# Minibinder variants against pimeloyl-ACP methyl ester carboxylesterase

The target was pimeloyl-ACP methyl ester carboxylesterase, an enzyme of biotin synthesis. Its site combined a nonpolar region, including Leu69, Trp104, Met143 and Phe166, with a charged one, where Arg111 lay on a helix and Asp116, Glu135 and Asp137 in loops. All structures and changes in binding described here were predicted by computation, and none was measured.

Target sequence: MAVFVLIHGGGSTAWDWHLVGPLLEASGHEVVAVDLPIEDAAAGLEDYTRAVTEAVGDAQHTIVVGHSLGGFTAPLVCEELHSDGLVYLSAMIPMPGETFGAWWTNTGHDRETIPDEPYFNLVPDDLAQEATERERDQQGAWMSGPWPGKHPDVPTLGILCRDDLFFPPRFMRRQVRDRLGTEPVEIPGGHYATLSNPDAVATALNDFARQISGSG

Starting binder sequence: MKLDPDNEEDKKEAKDRFKDMFELSKLGWVPSNKAKLKFREIKKVYEKGELFDVSDEEYEEMVRRYR

The two are predicted to dock like this:
Amino acid sequence: MAVFVLIHGGGSTAWDWHLVGPLLEASGHEVVAVDLPIEDAAAGLEDYTRAVTEAVGDAQHTIVVGHSLGGFTAPLVCEELHSDGLVYLSAMIPMPGETFGAWWTNTGHDRETIPDEPYFNLVPDDLAQEATERERDQQGAWMSGPWPGKHPDVPTLGILCRDDLFFPPRFMRRQVRDRLGTEPVEIPGGHYATLSNPDAVATALNDFARQISGSG
Amino acid sequence: MKLDPDNEEDKKEAKDRFKDMFELSKLGWVPSNKAKLKFREIKKVYEKGELFDVSDEEYEEMVRRYR
Repeated sequence: MAVFVLIHGGGSTAWDWHLVGPLLEASGHEVVAVDLPIEDAAAGLEDYTRAVTEAVGDAQHTIVVGHSLGGFTAPLVCEELHSDGLVYLSAMIPMPGETFGAWWTNTGHDRETIPDEPYFNLVPDDLAQEATERERDQQGAWMSGPWPGKHPDVPTLGILCRDDLFFPPRFMRRQVRDRLGTEPVEIPGGHYATLSNPDAVATALNDFARQISGSG
Repeated sequence: MKLDPDNEEDKKEAKDRFKDMFELSKLGWVPSNKAKLKFREIKKVYEKGELFDVSDEEYEEMVRRYR
């Protein structure tokens, strides 16, 4: 049994996990998902990390999951909690000392190639509307600084979503191979597979938790 | 969020929001759907000639990024 620590992406909220969380709990896991203090102009990645670790408390056997921009926070949380595993779900995978802007250049993902509506394809209209209404104003002062973390020395999973228009499969395969040295797990869904295919997300996460435990 | 291009307080708000969005874009941020909707309101103020201290080059870059 694991404690899944679920970290939302840029401009978003913990609500992103409201379909995945119960599926993980039904499998006998615990779930922690909090709103990062992204609207606070004085807050940086250290403050995001602290918000998560305070919510987790003394829980053991944590698996940290970062979605999208949450890839800048998830490895920091993973190090602080001494987690059993780390998951990058349709996520950015930063390198030590890399700025947010340099991440685009160094991974070769050209922002100009991203289509106009890249986030909510395949998401039911009512959920996409709710997600949009819940969006928060992401502050970015920390983005100009070097990423302060390192790749944690724990089992690590990359998940790509086959219908992702923001981080397409070819890009995600390259990023995962280059930066994690592994093959990604591929699931159906768009960039917000948490909303468009929560069952596939939960299945991949449960499979990973069994692999880490060695006994399933 | 609606901005009236003829309202002085809304014109100031449009300028302040543009500056914040422009700084975030320079850092590499890709706008969310909600941010694009907010930018459409700012465009109304610019198209009436009321978005002072913004170069045409800066504006065109933001139009492209926030489309």

The starting design, a 67-residue minibinder with three helices, served as the first lead. Each trial was built on the current lead and compared with it. All mutations were in the binder.

## Trial 1

Leu27→Gly, Trp29→Leu and Val30→Pro together gave a far poorer predicted binder. Leu27, at the end of helix 1, had rested against target Gly140, Met143 and Ser144. In the following loop, Trp29 had touched target Gly10, Leu69, Gln138 and Met143, while Val30 met target Trp104, Arg111 and Phe166. The variant could not be placed reliably on the target. Lost nonpolar surface and a stiffer loop were plausible causes, but no mutation could be singled out.

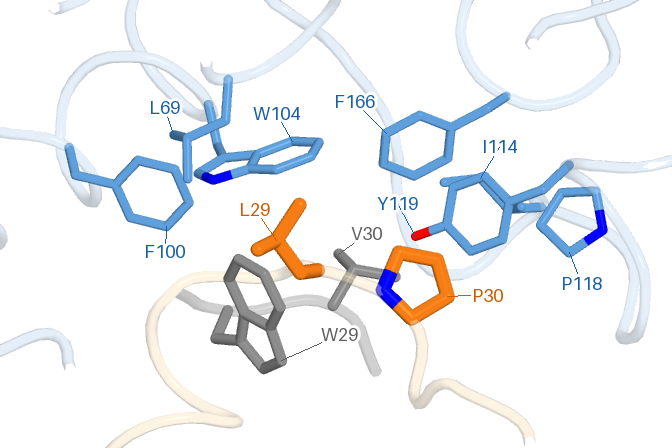
Trp29→Leu and Val30→Pro, with old side chains in gray, new ones in orange, and target residues, including Leu69, Trp104 and Phe166, in blue. Each close-up shows one of several predicted models, with close polar atoms joined by dashes; the discussion ignores those that don't recur across predictions.

## Trial 2

Leu27→Phe, Pro31→Ala and Arg65→Val were predicted to impair binding severely. Besides the packing of Leu27, the lead had a hydrogen bond from the backbone of loop residue Pro31 to target Tyr119, and Arg65 in helix 3 lay near target Arg111. No dependable complex emerged. A bulkier ring at 27 or a looser loop may have outweighed any relief from charge repulsion.

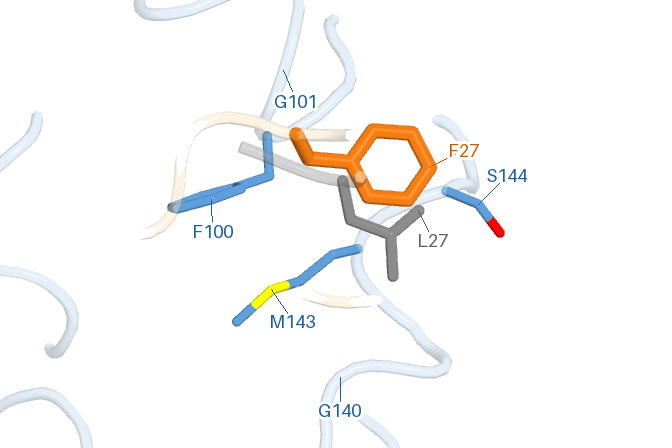
Leu27→Phe beside target Phe100, Gly140, Met143 and Ser144.

## Trial 3

Trp29→Gln alone was predicted to be very harmful. The indole had lain against target Gly10, Leu69, Gln138 and Met143, and without it the binder's position became uncertain. A smaller, polar amide probably could not replace a broad ring in this partly nonpolar recess.

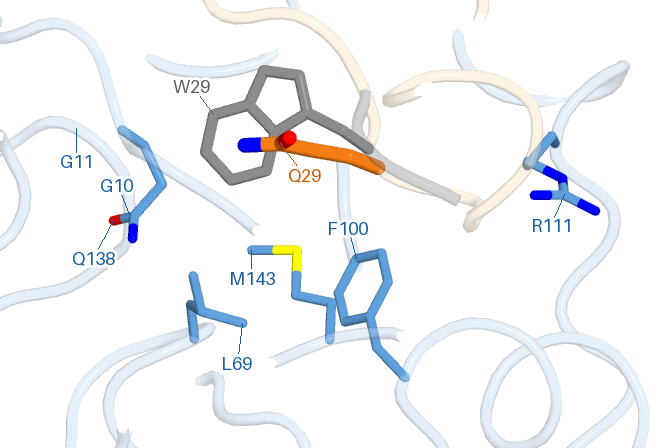
Trp29→Gln among target Gly10, Leu69, Gln138 and Met143.

## Trial 4

Arg17→Lys was predicted to improve binding, and the variant became the current lead. This helix 1 position kept its positive charge, and neither side chain made a lasting contact with the target, so the contacts did not explain the gain.

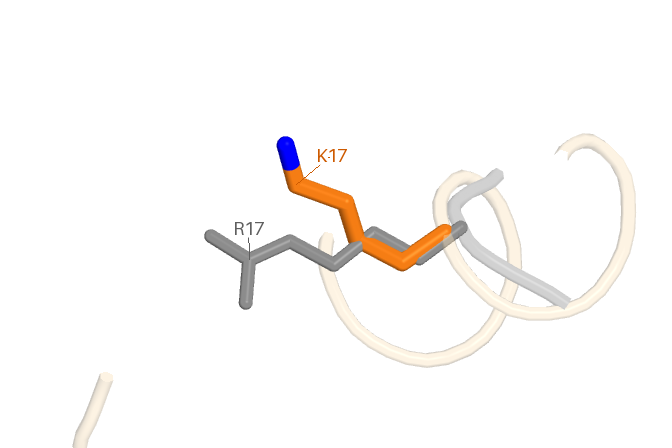
Arg17→Lys, with no target residue near enough to be drawn.

## Trial 5

With Leu24→Lys, Asn33→Ser and Arg67→Glu, the design was a much poorer predicted binder. Leu24 in helix 1 had touched target Met143, Asn33 in helix 2 had touched target Phe120, and the terminal Arg67 had formed a salt bridge with target Asp116. No reliable binding mode remained. Putting a charge against methionine, or an acid beside an acid, could each have been costly, though the effects were not separated.

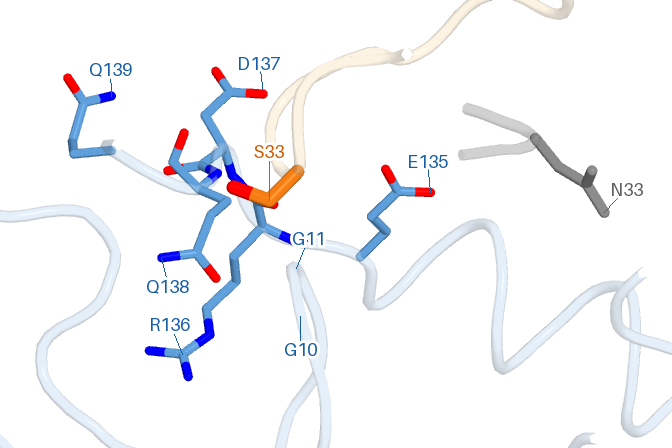
Asn33→Ser, laid onto the lead's pose, near target Glu135, Asp137 and Gln138.

## Trial 6

Gly28→Leu was predicted to impair binding greatly. The backbone of this loop glycine had hydrogen-bonded to target Trp104 and Arg111, whereas the leucine variant had no well-defined placement. Glycine permits close approach and backbone angles that other residues disfavor, and the loop may have needed either property.

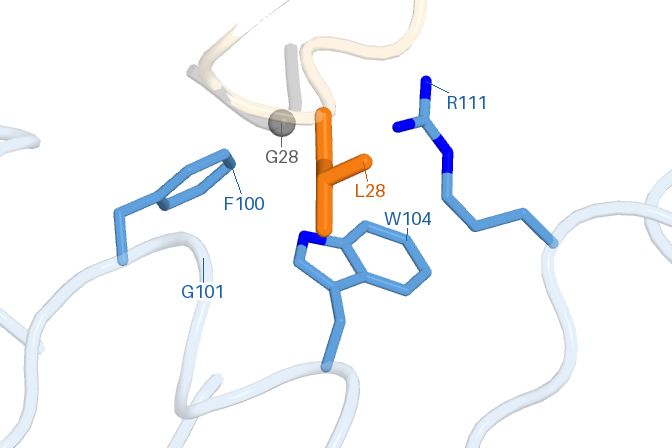
Gly28→Leu beside target Phe100, Gly101, Trp104 and Arg111.

## Trial 7

The combination of Asn33→Tyr, Lys36→Met and Arg65→Trp was predicted to be harmful. In helix 2, Tyr33 gave up target Phe120 and only grazed target Glu117 and Thr132, while Met36 lost the lysine's hydrogen bond to the target Asp116 backbone. Trp65 now lay against target Arg111, and Leu27 reached target Phe100. However, the backbones of Pro31 and Lys34 lost their hydrogen bonds to target Tyr119 and Glu135, respectively. The new packing apparently did not repay the lost polar contacts.

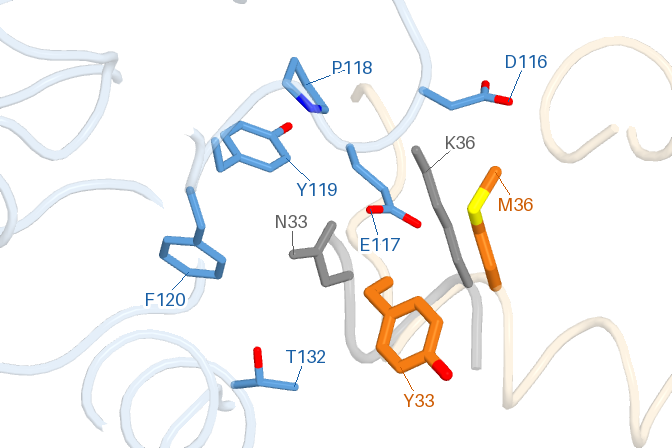
Asn33→Tyr and Lys36→Met near target Asp116, Glu117, Phe120 and Thr132.

## Trial 8

Trp29→Leu, Lys36→Arg and Arg65→Lys produced a far poorer predicted binder, with no trustworthy bound arrangement. Positions 36 and 65, previously near target Asp116 and Arg111 respectively, both stayed positive. Given trial 3, suspicion fell on removing the indole from target Gly10, Gln138 and Met143, although leucine was not tested alone.

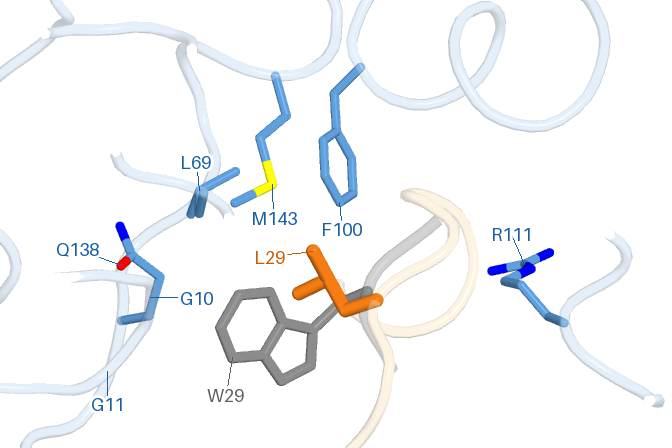
Trp29→Leu, laid onto the lead's pose, among target Gly10, Leu69, Gln138 and Met143.

## Trial 9

Trp29→Arg was predicted to be severely harmful. The lead's packing on target Gly10, Gln138 and Met143 gave way to an uncertain complex. Arginine is long and has a flat end, but like glutamine and leucine it lacks an aromatic face, which suggested that the recess favored the shape and surface of tryptophan.

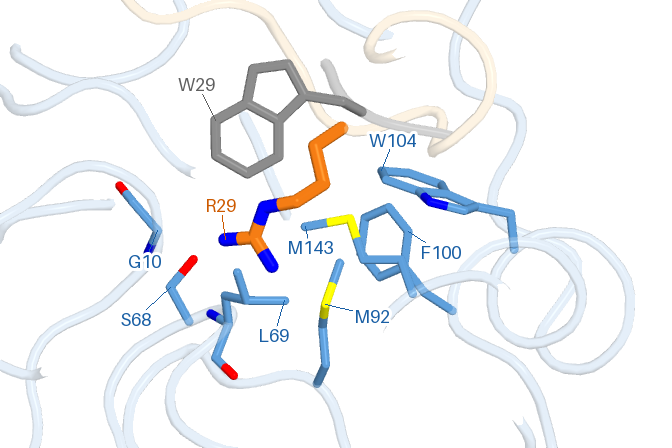
Trp29→Arg, laid onto the lead's pose, near target Gly10, Leu69, Trp104 and Met143.

## Trial 10

Lys36→Arg was predicted to be harmless, leaving binding about the same, and was not carried forward. A hydrogen bond to the backbone of target Asp116 was exchanged for packing and a salt bridge with that residue. Either positive side chain seemed to suit this acidic loop.

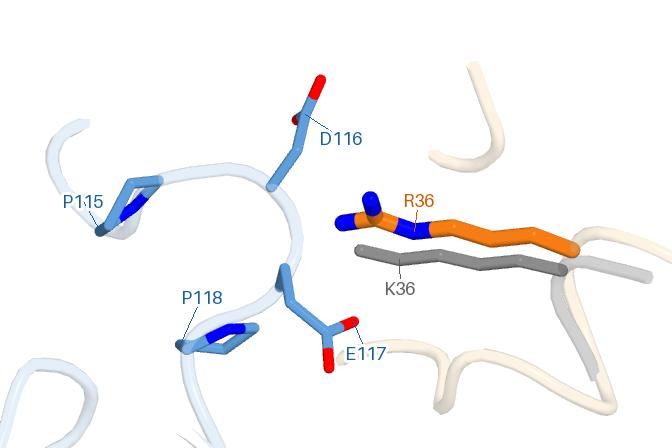
Lys36→Arg beside target Pro115, Asp116, Glu117 and Pro118.

## Trial 11

Val30→Leu made a poorer predicted binder. Leucine touched target Trp104, Arg111 and Phe166 just as valine had, and Trp29 even regained a contact with target Leu69 that the current lead lacked. The contacts did not account for the loss, though a longer nonpolar side chain may have fitted less comfortably.

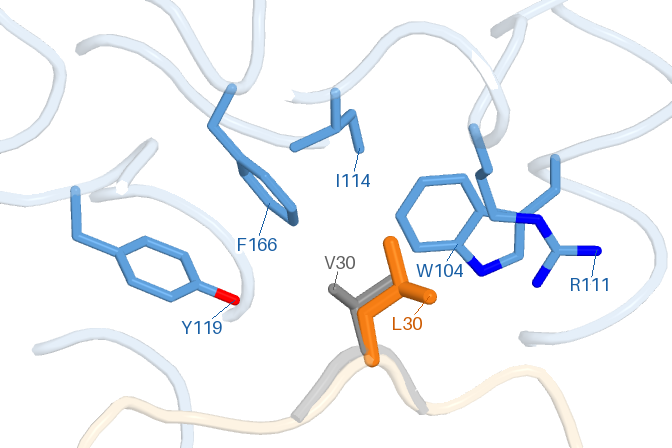
Val30→Leu among target Trp104, Arg111, Ile114 and Phe166.

## Trial 12

Lys38→Glu gave a better predicted binder, which became the current lead with Lys17 retained. In helix 2, a salt bridge to target Asp137 was replaced by an acid close to that same acid. Trp29 gained packing on target Leu69, while Lys34 lost its hydrogen bond to the target Glu133 backbone. The local charges would have suggested the opposite outcome, and the contacts offered no clear explanation.

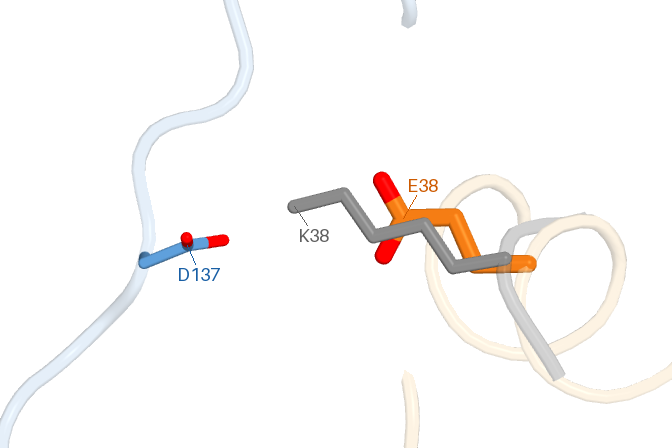
Lys38→Glu beside target Asp137.

## Trial 13

Together, Leu27→Gly, Trp29→Leu and Ser32→Thr were predicted to impair binding. Gly27 lost the packing on target Gly140, Met143 and Ser144 but formed a backbone hydrogen bond with target Gly101. Of the tryptophan's partners, Leu29 kept only target Gln138, adding a bond from its backbone to target Arg111. Loop residue Thr32 leaned on target Glu135, to which serine had hydrogen-bonded, and the Asn33 backbone gained a bond to that glutamate.

The new backbone bonds seemingly could not make up for the lost packing. Still, the penalty was smaller than in trial 1, which shared the mutations at 27 and 29. This hinted that Pro30 had added to the damage there, although the designs also differed elsewhere.

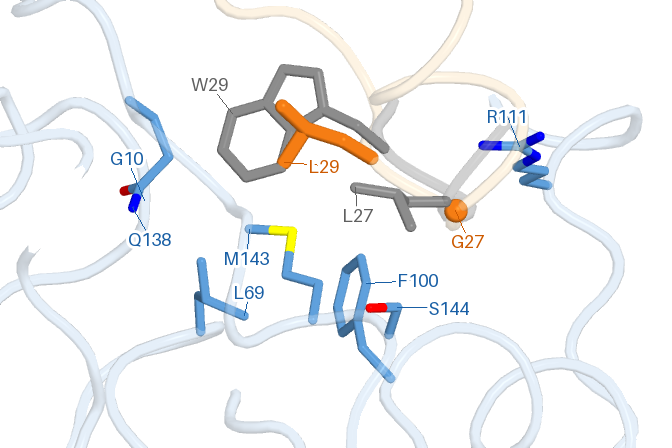
Trp29→Leu and Leu27→Gly near target Leu69, Gln138, Met143 and Ser144.

## Trial 14

Lys17→Arg, Val30→Glu and Ser32→Thr were jointly predicted to be helpful, and all three passed into the current lead. Lys17 by then had a salt bridge to target Asp137, which arginine preserved. Glu30 kept valine's packing on target Trp104 and Phe166, reached target Ile114 and formed a salt bridge with target Arg111. Thr32 retained serine's hydrogen bond to target Glu135 and also pressed against it. Elsewhere, the Asn33 backbone bonded to target Glu135 and Lys34 to the target Glu133 backbone, while Trp29 lost touch with target Leu69.

Glutamate plausibly suited position 30 because its methylene groups could meet nonpolar neighbors while its carboxylate paired with the target's arginine. Its share of the gain was not isolated, however.

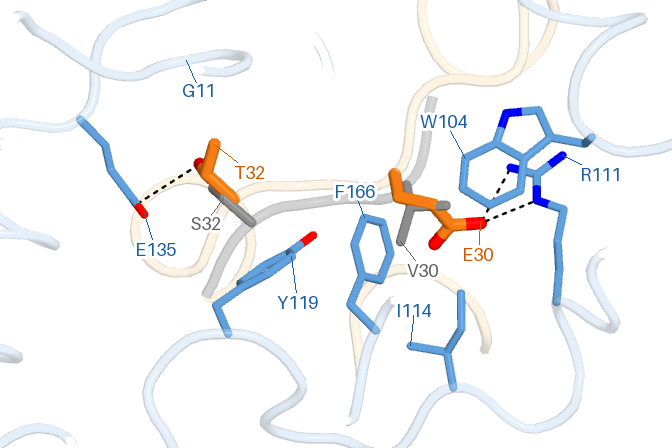
Val30→Glu and Ser32→Thr with target Trp104, Arg111, Ile114, Glu135 and Phe166.

## Trial 15

Introducing Arg17→Lys, Thr32→Tyr and Arg65→Pro yielded a much poorer predicted binder. The original residues had been next to target Asp137, Glu135 and Arg111, respectively, but the variant's contacts could not be assigned with confidence. Since earlier leads had carried Lys17, the likelier causes were crowding by tyrosine near target Glu135 or disruption of helix 3 by proline.

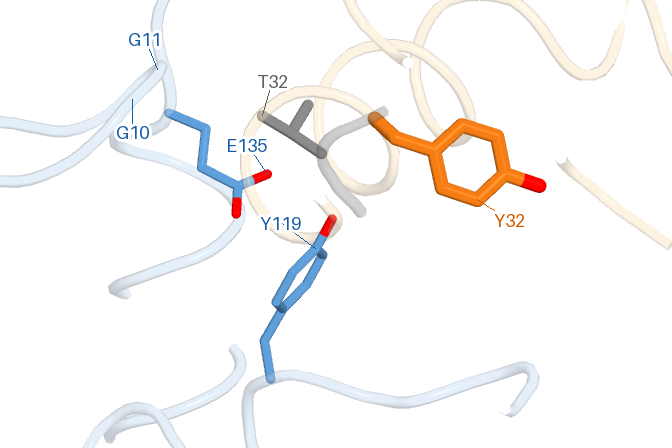
Thr32→Tyr, laid onto the lead's pose, near target Gly10, Gly11, Tyr119 and Glu135.

## Trial 16

Glu30→Phe was predicted to be harmful. The ring lay against target Arg111, Ile114, Tyr119 and Phe166, but the salt bridge to target Arg111 and the contact with target Trp104 disappeared. Along with the leucine result, this suggested that extra nonpolar bulk was unrewarded here and that the charge pairing mattered.

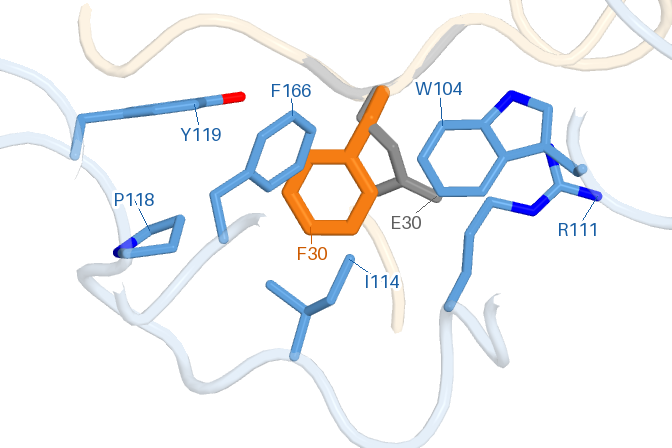
Glu30→Phe among target Trp104, Arg111, Ile114, Tyr119 and Phe166.

## Trial 17

Leu24→Pro was predicted to impair binding sharply. Leucine had rested on target Met143, and the variant found no convincing position on the target. Proline lacks the backbone NH needed within a helix, so it may have distorted helix 1 as well as removing that contact.

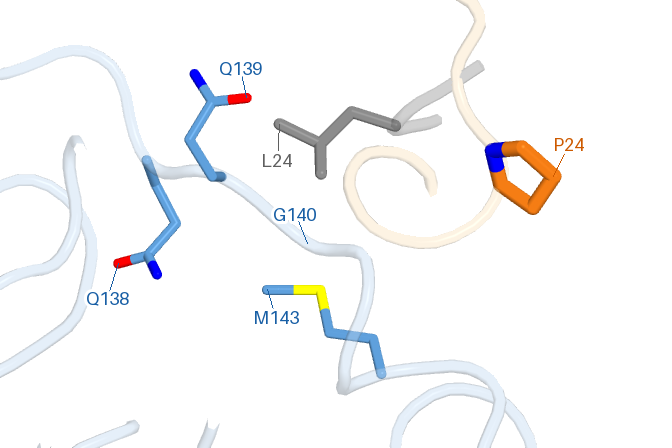
Leu24→Pro, laid onto the lead's pose, near target Gln138, Gly140 and Met143.

## Trial 18

Leu27→Pro, Glu30→Phe and Lys34→Met were predicted to be very harmful as a set. In the lead, Leu27 had bonded through its backbone to target Gly101 and covered target Gly140, Met143 and Ser144. Glu30 had paired with target Arg111, and Lys34 in helix 2 had hydrogen-bonded to the backbones of target Glu133 and Glu135. The new complex was too uncertain to interpret. Phe30 alone had cost less, implying further damage from proline in the helix, loss of the lysine's amino group, or both.

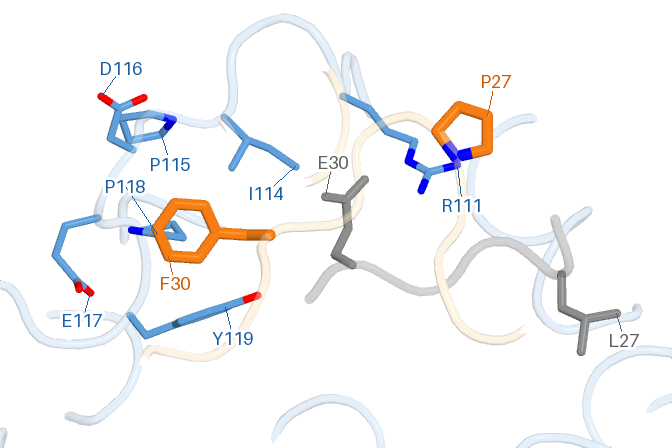
Glu30→Phe and Leu27→Pro, laid onto the lead's pose, with target Arg111, Ile114 and Tyr119.

## The best design

The lead from trial 14 ranked highest and was a far better predicted binder than the start, with a confidently modelled interface. It differed by Val30→Glu, Ser32→Thr and Lys38→Glu, position 17 having returned to arginine.

Final binder sequence: MKLDPDNEEDKKEAKDRFKDMFELSKLGWEPTNKAKLEFREIKKVYEKGELFDVSDEEYEEMVRRYR

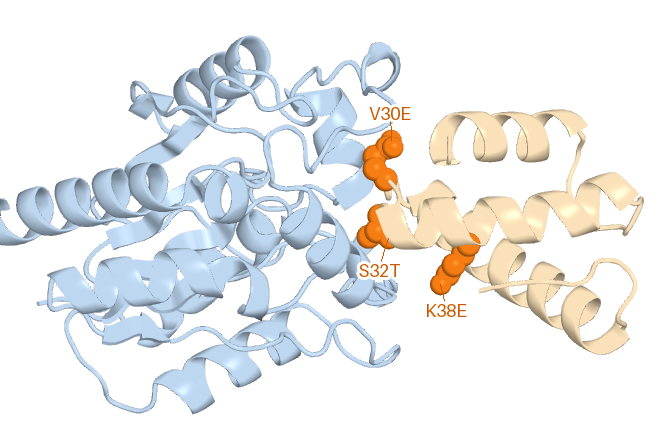
The whole final complex, with the target in pale blue, the binder in pale orange, and the changed side chains Glu30, Thr32 and Glu38 as orange spheres.

## What the target wanted from a binder

The predictions favored an interface carried by the end of helix 1, the following loop and the start of helix 2. Single mutations argued most strongly for the large aromatic Trp29, against target Gly10, Gln138 and Met143, and for Gly28, whose backbone met target Trp104 and Arg111. Leucines at 24 and 27 covered target Met143, though the evidence for them came from proline or combined mutations.

On the polar side, the best combination placed glutamate at 30 against target Arg111, a small hydroxyl side chain at 32 beside target Glu135, and lysine at 34 along the target's backbone, with Pro31 and Asn33 adding backbone hydrogen bonds. Lysine and arginine served about equally at 36, near target Asp116. Glutamate was favored over lysine at 38 for reasons that remained unclear.

The predictions disfavored replacing Trp29, putting leucine at 28 and adding nonpolar bulk at 30. Designs with tyrosine at 32 or 33 also fared poorly, though only in combinations, and every design with a new proline in a helix was a far poorer predicted binder.